Client: The target is a Pseudomonas response regulator: MENTLVLIIEDEPSLREFLVTLVEDIGGCAVAVDTVDAGLSLLPGQPWNLLVTDVNTPGRGDGWDVAWAAYKQDATLPVLVTSGGNGDLNGTLPPTALFVSKPWSLEQMTALLESRLCRTDAERQHAFQAPEA

The starting antibody Fv, with heavy (HC) and light (LC) chains each numbered sequentially, is: VH: DVQLQESGPSLVKPSQTLSLTCSVTGDTIRDGAWSWIRKFPGNRLEYMGYVDYDGDAYYNPSLKSRISITRDTSKNQYYLDLNSVTTEDTATYYCANAPMQYWGQGTLVTVSA VL: DIVLTQSPATLSVTPGNSVSLSCRASQSVLKLLHWYQQKSHESPRLLIKAASIRVSGIPSRFSGSGSGTDFTLSINSVETEDFGMYFCQQGMILPYTFGGGTKLEIK

Predicted complex (target, then binder):
Amino acid sequence: MENTLVLIIEDEPSLREFLVTLVEDIGGCAVAVDTVDAGLSLLPGQPWNLLVTDVNTPGRGDGWDVAWAAYKQDATLPVLVTSGGNGDLNGTLPPTALFVSKPWSLEQMTALLESRLCRTDAERQHAFQAPEA
Amino acid sequence: DVQLQESGPSLVKPSQTLSLTCSVTGDTIRDGAWSWIRKFPGNRLEYMGYVDYDGDAYYNPSLKSRISITRDTSKNQYYLDLNSVTTEDTATYYCANAPMQYWGQGTLVTVSA
Amino acid sequence: DIVLTQSPATLSVTPGNSVSLSCRASQSVLKLLHWYQQKSHESPRLLIKAASIRVSGIPSRFSGSGSGTDFTLSINSVETEDFGMYFCQQGMILPYTFGGGTKLEIK
Repeated sequence: MENTLVLIIEDEPSLREFLVTLVEDIGGCAVAVDTVDAGLSLLPGQPWNLLVTDVNTPGRGDGWDVAWAAYKQDATLPVLVTSGGNGDLNGTLPPTALFVSKPWSLEQMTALLESRLCRTDAERQHAFQAPEA
Repeated sequence: DVQLQESGPSLVKPSQTLSLTCSVTGDTIRDGAWSWIRKFPGNRLEYMGYVDYDGDAYYNPSLKSRISITRDTSKNQYYLDLNSVTTEDTATYYCANAPMQYWGQGTLVTVSA
Repeated sequence: DIVLTQSPATLSVTPGNSVSLSCRASQSVLKLLHWYQQKSHESPRLLIKAASIRVSGIPSRFSGSGSGTDFTLSINSVETEDFGMYFCQQGMILPYTFGGGTKLEIK
């Protein structure tokens, strides 16, 4: 996992830091921002390996907007979209996105992060090394 | 693999418009954001801007209203227009994908009377 | 705009020796600092993304470190093919900016 860069969009400070810690614990590098608008501005500046976004943050955009922007910018970029609501999907998700309802467990989120980061053919080396513990 | 190639004139006169084309193969430009960068004599690189998946553009404020970046998804090409050029616009121009991972080979454009 | 200051401007090295290149940002860019190599008559080649992540296919003798404002690219046991220009680039704030470059040349 050491060669992965993850963008985290989460407005709740404790949860944001928790997500950063989870990504770092599996060997990834995390960059976290508190709004979708800030996340949208970072998308084109570097090659990301995973986007984790809350649906609702302060500002104009929402998690659906950034999930679609990520897909349209890079159709291979996996996305995790999280919400405290029931996840009724008032909008559509891009094919690369998976919805995860809050609250989620440490075990569930860790498994999702590992799974999403290891899925591409280009990541075969990472997947082979990921069981290291 | 994604490949990008710049094309256009190598010599442009002052006050004219510099127009370049980037041809992209190995991916569709419909599903990405695409950038222009230039390198001046003396090894100074300048990020010029990008056009996104919706066809909207970002421009470096240093270029003010002189720059336009557009695309034609039917030709899988995107374009740079830089108006009112001076000799200070002499540079090697590169196209690249937005995160600047894949670059074209670059084209030297000289602005001279 | 975020100013990136690279030092030294020129580094002369005998192949087999190790070197470090510095990049300093005028304000924090978190880890969003990238390193490129550009050889004569070639386009820039991304080496390291996000301060320390080696891009696929880049030799293990290249490594990067730093966060915030102070960043280092290290090359262990320089090879003859490593000579050329090295640029840092920040992806934190538009417009993205580049450092002035370090020229790595044979001693």

Consultant: All structures and binding effects here are computational predictions, not experimental measurements.

Client: What do LC K31G and LC I53T do to affinity?

Consultant: They lower predicted affinity sharply. In the starting design, LC K31 forms a salt bridge with target E24, and LC I53 rests against target N3 and L5. Glycine removes the charge and threonine shrinks the nonpolar surface, so either could be responsible; no reliable pose emerges.

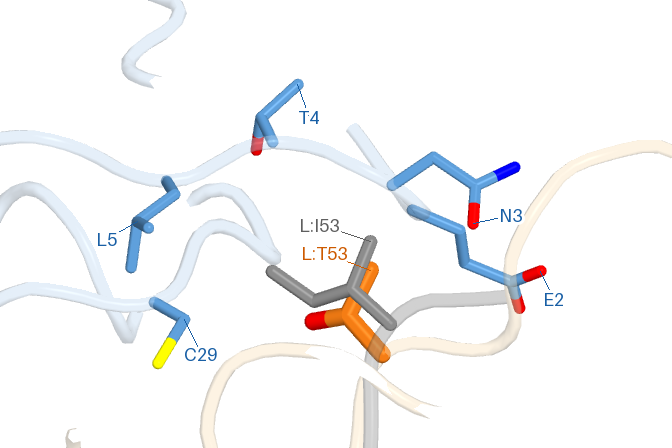
LC I53T near target N3 and L5, with the old side chain gray, the new orange and the target blue. These views use one predicted model apiece and draw its polar contacts as dashes; the description keeps to bonds found in a majority of the models.

Client: Compared with the current lead, do LC H34Y and LC A50Y improve binding?

Consultant: No, predicted binding declines steeply. LC H34 hydrogen-bonds to target Q46 and the G45 backbone, while LC A50 touches target L5. The larger tyrosines may crowd these sites, but their placement is uncertain.

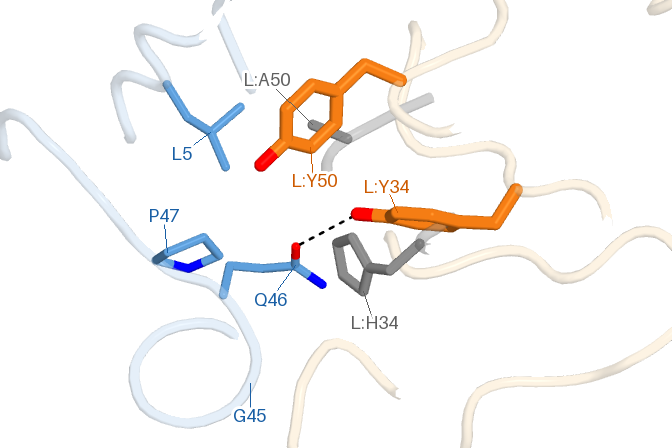
LC A50Y and H34Y near target L5, G45 and Q46.

Client: Do HC Q101Y and LC L30Y reduce binding?

Consultant: Yes, greatly, in the prediction. HC Q101 lies against target P47, and LC L30 only grazes target V31. Both become bulky rings, but without a dependable model of the complex, the cause is unclear.

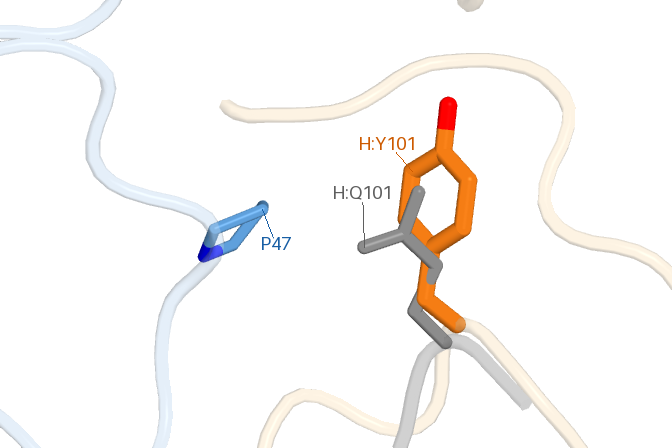
HC Q101Y near target P47.

Client: Would HC Y50V and LC G91A strengthen the grip?

Consultant: No, the predicted grip is far weaker. HC Y50 meets target P44, and the LC G91 backbone hydrogen-bonds to target Q46. Valine gives up a ring suited to proline, and alanine restricts the backbone, but no trustworthy pose shows which matters.

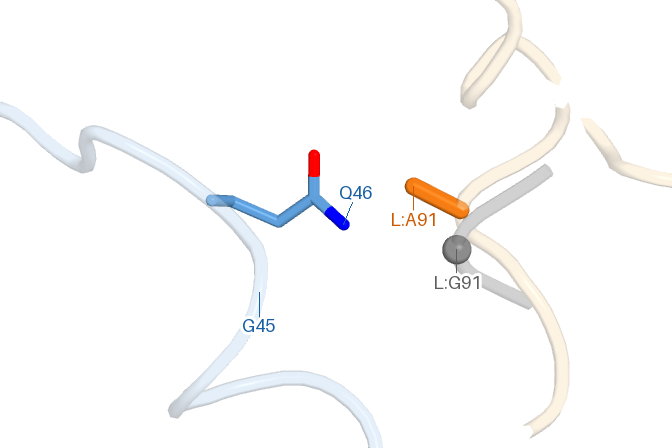
LC G91A near target G45 and Q46.

Client: Does pairing LC L30Y with LC I53T make a weaker binder?

Consultant: Yes, much weaker, as computed. The binder again finds no convincing position. Added bulk near target V31 or reduced cover over target L5 could explain it.

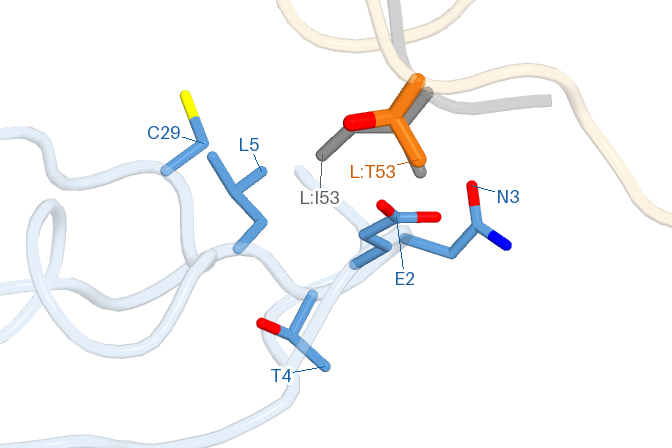
LC I53T near target N3 and L5.

Client: Does it bind better with HC Q101Y and LC K31Y?

Consultant: No, predicted binding is far worse. The pose is unresolved, though tyrosine cannot replace lysine's salt bridge to target E24. The starting design remains the current lead.

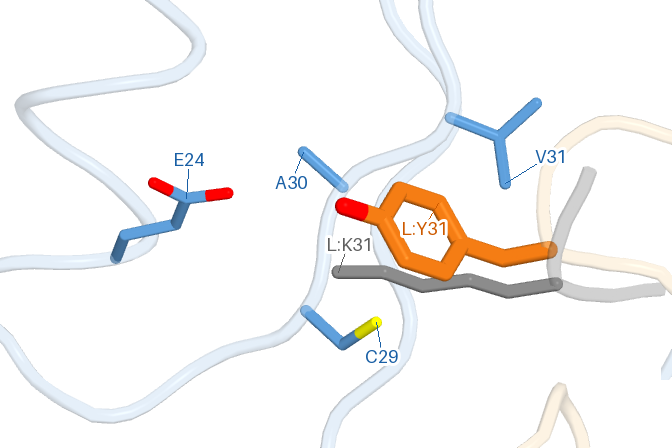
LC K31Y near target E24 and V31.

Client: What do HC I29S and LC Y96W do to affinity?

Consultant: They raise predicted affinity, and this candidate becomes the current lead. HC I29 has no stable contact, whereas serine makes a backbone hydrogen bond with target A75. Nearby, HC R30 gains a hydrogen bond to target T76, and HC G32 switches its backbone bond from target K72 to Q73, suggesting the loop resettles. LC W96 still covers target P44 and G45, though tyrosine's bonds to the target S41 and G45 backbone disappear. Either mutation could drive the gain.

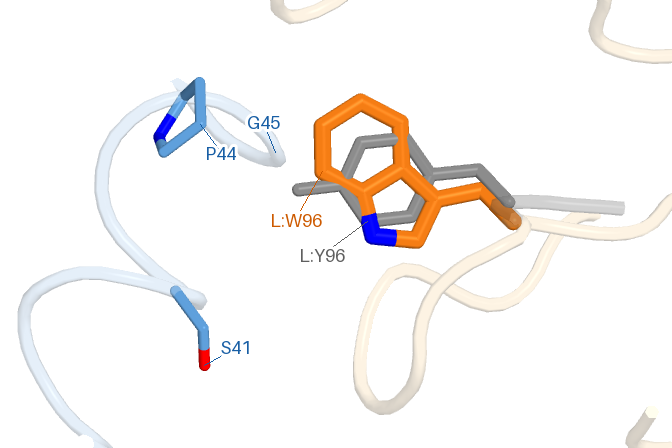
LC Y96W near target S41, P44 and G45.

Client: Against that lead, do LC L30D and LC I53L improve binding?

Consultant: Yes, predicted binding improves, and both carry forward. LC D30 sits against target V31 more fully than leucine. LC L53 keeps target N3 and L5 and reaches C29, while the LC R54 backbone gains a hydrogen bond to target N3. Closer fit may explain it, since aspartate gains no salt bridge.

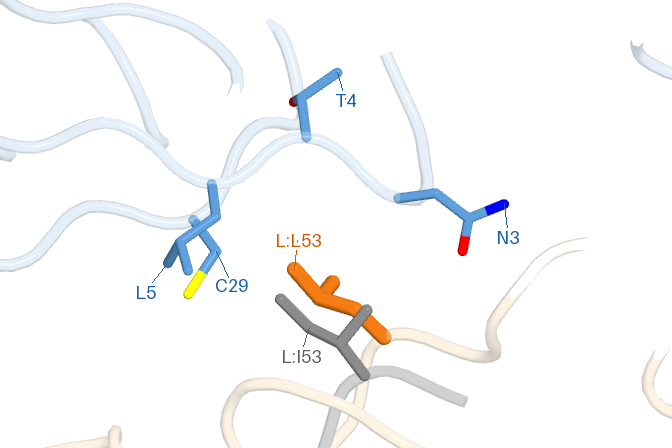
LC I53L near target N3, L5 and C29.

Client: Do LC R54H and LC G91A reduce binding?

Consultant: No, they increase predicted binding, giving a new current lead. LC H54 keeps the backbone bond to target N3, which needs no particular side chain. LC A91 trades its backbone bond to target Q46 for contact with G45, plausibly through the added methyl group, while LC K49 loses target P47. So G91A is tolerated here, despite its earlier result alongside HC Y50V.

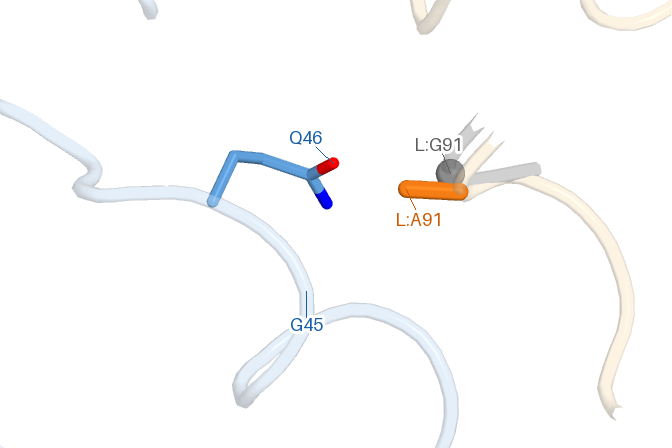
LC G91A near target G45 and Q46.

Client: Would HC P99V and LC L53I strengthen the grip?

Consultant: No, the predicted grip weakens. HC V99 touches target Q46 and P47 as proline does, and LC I53 retains target N3 and L5 and adds C29. However, HC Q101 loses target P47, and LC H54 loses its bond to target N3. Proline's rigidity or leucine's shape may support these neighbors.

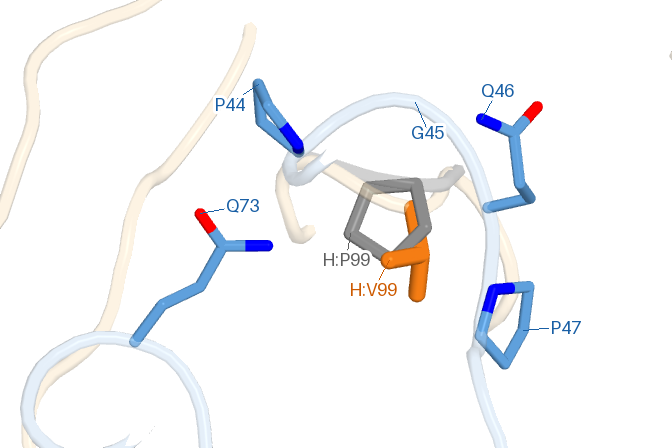
HC P99V near target Q46 and P47, with the old binder laid onto the new pose.

Client: Do LC L53V and LC W96F make a weaker binder?

Consultant: Yes, far weaker, by prediction. LC V53 touches target N3, T4 and C29 but loses L5, and LC F96 keeps target G45 but loses P44. Both smaller side chains seem to give up useful nonpolar contact. HC R30 also loses its salt bridge with target D74.

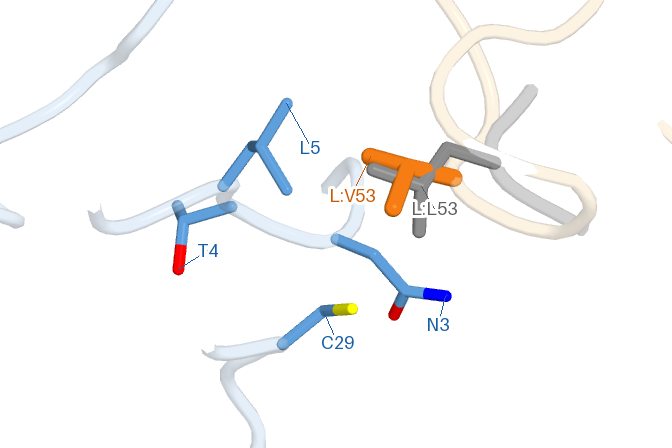
LC L53V near target N3, T4, L5 and C29.

Client: Does it bind better with HC Y50P and LC K31L?

Consultant: No, modelled binding is much worse. HC P50 loses tyrosine's contact with target P44. LC L31 still touches target C29 but, being uncharged, forfeits the salt bridge to target E24. Both losses probably matter.

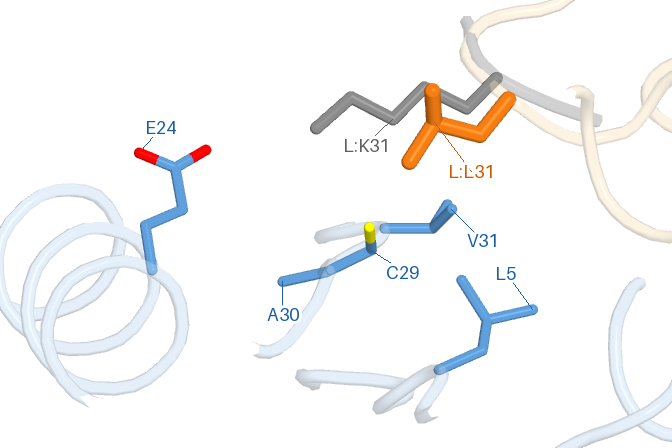
LC K31L near target E24 and C29.

Client: What do HC Y53R and LC A50S do to affinity?

Consultant: They lower predicted affinity substantially. HC R53 leaves target A69, gains Y71 and A75, and hydrogen-bonds to the target backbone, but brings positive charge beside target K72. LC S50 keeps target L5 and adds a hydrogen bond to Q46. These gains apparently fail to offset losses elsewhere, including HC S29's bond to target A75.

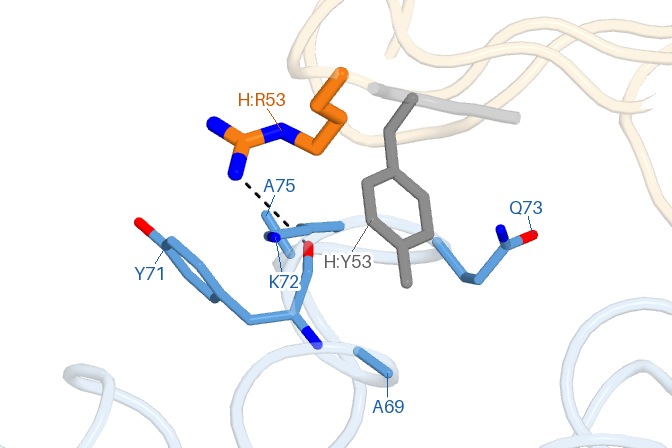
HC Y53R near target A69, Y71, K72 and A75.

Client: Relative to the current lead, do LC D30E and LC A50L improve binding?

Consultant: No, computed binding drops sharply. LC E30 leaves target V31 and merely brushes A32. LC L50 still meets target L5, but LC L53 loses it, and LC L32 loses target W48. The longer side chains may displace their neighbors.

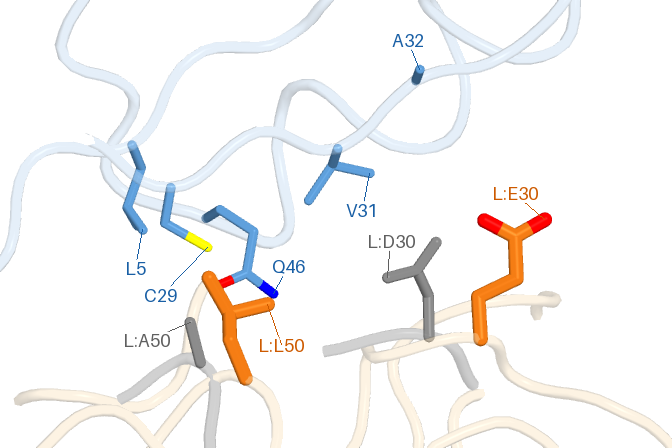
LC A50L and D30E near target L5, V31 and A32.

Client: Do HC Y50K and HC Y53W reduce binding?

Consultant: Yes, predicted binding falls a long way. HC K50 has no lasting contact in place of the ring against target P44. HC W53 adds target Q73 to A69 and K72, but HC S29 and R30 lose their bonds to target A75 and T76, perhaps because the larger ring shifts their loop.

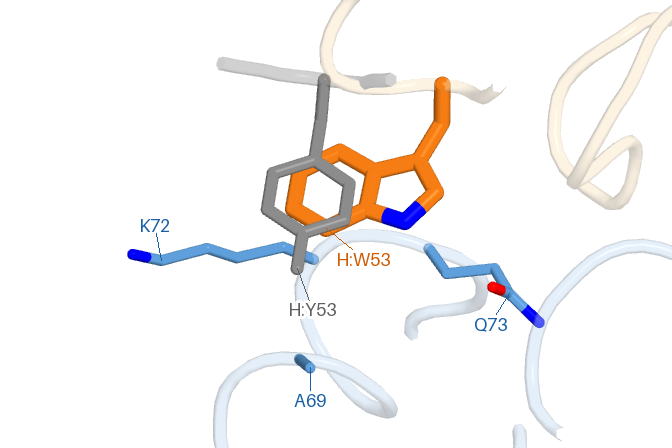
HC Y53W near target A69, K72 and Q73.

Client: Would HC Y53F and LC L53W strengthen the grip?

Consultant: No, the expected grip is much weaker. HC F53 lacks the hydroxyl but keeps target A69 and K72 and adds Q73. LC W53 touches target N3 and C29 but loses L5, possibly fitting poorly. The contacts only partly explain so large a drop.

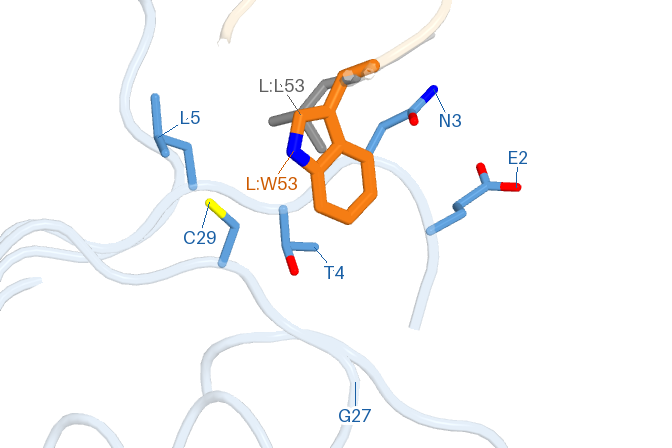
LC L53W near target N3, L5 and C29.

Client: Do HC A98K and LC L53N make a weaker binder?

Consultant: Yes, considerably weaker, as predicted. HC K98 loses alanine's contact with target P44 and only skims P47 and D74. LC N53 hydrogen-bonds to the target T4 backbone but abandons L5, a poor partner for a polar amide. HC R30's salt bridge to target D74 also goes.

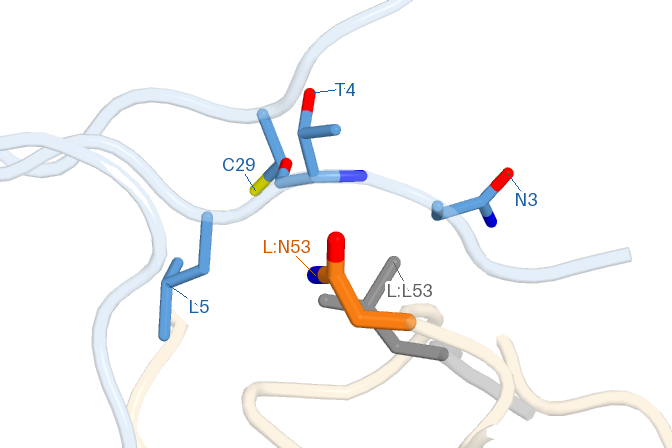
LC L53N near target N3, T4 and L5.

Client: Which design is best overall?

Consultant: The one carrying HC I29S with LC L30D, I53L, R54H, G91A and Y96W. It is predicted to bind far better than the start, with a confidently modelled interface: VH: DVQLQESGPSLVKPSQTLSLTCSVTGDTSRDGAWSWIRKFPGNRLEYMGYVDYDGDAYYNPSLKSRISITRDTSKNQYYLDLNSVTTEDTATYYCANAPMQYWGQGTLVTVSA VL: DIVLTQSPATLSVTPGNSVSLSCRASQSVDKLLHWYQQKSHESPRLLIKAASLHVSGIPSRFSGSGSGTDFTLSINSVETEDFGMYFCQQAMILPWTFGGGTKLEIK

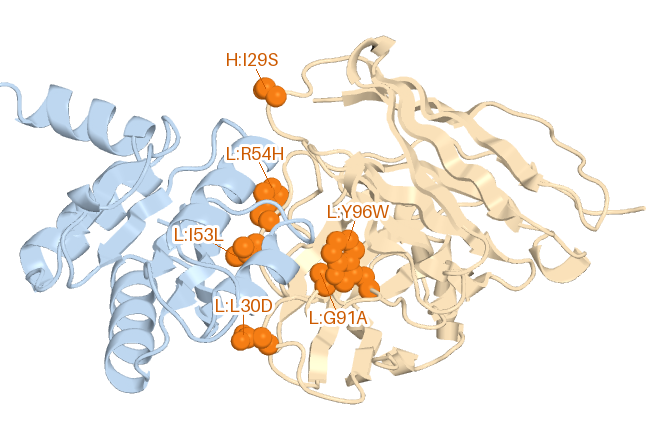
The final complex, target pale blue and binder pale orange, with mutated side chains as orange spheres.

Client: What does this target want from a binder?

Consultant: The predictions favor enclosing the target's P44 to P47 loop with aromatic rings at HC Y50 and LC W96 and compact residues at HC A98, HC P99 and LC A91. LC H34 supplies a hydrogen bond to target Q46, and LC L32 covers target V31, L42 and W48. Target L5 appears to suit a small LC A50 beside a leucine at LC 53, and target V31 a short LC D30.

At the edges, they favor complementary charges: LC K31 with target E24, HC R30 with target D74, and HC D54 with target K72. HC Y53 lies against target A69 and K72, while HC S29 and G32 make backbone bonds to target A75 and Q73.

Avoid removing the rings at target P44, neutralizing LC K31, enlarging LC A50 or HC A98, or trading nonpolar contact with target L5 for a hydrogen bond. Because every candidate pairs mutations, these preferences for individual positions remain inferences.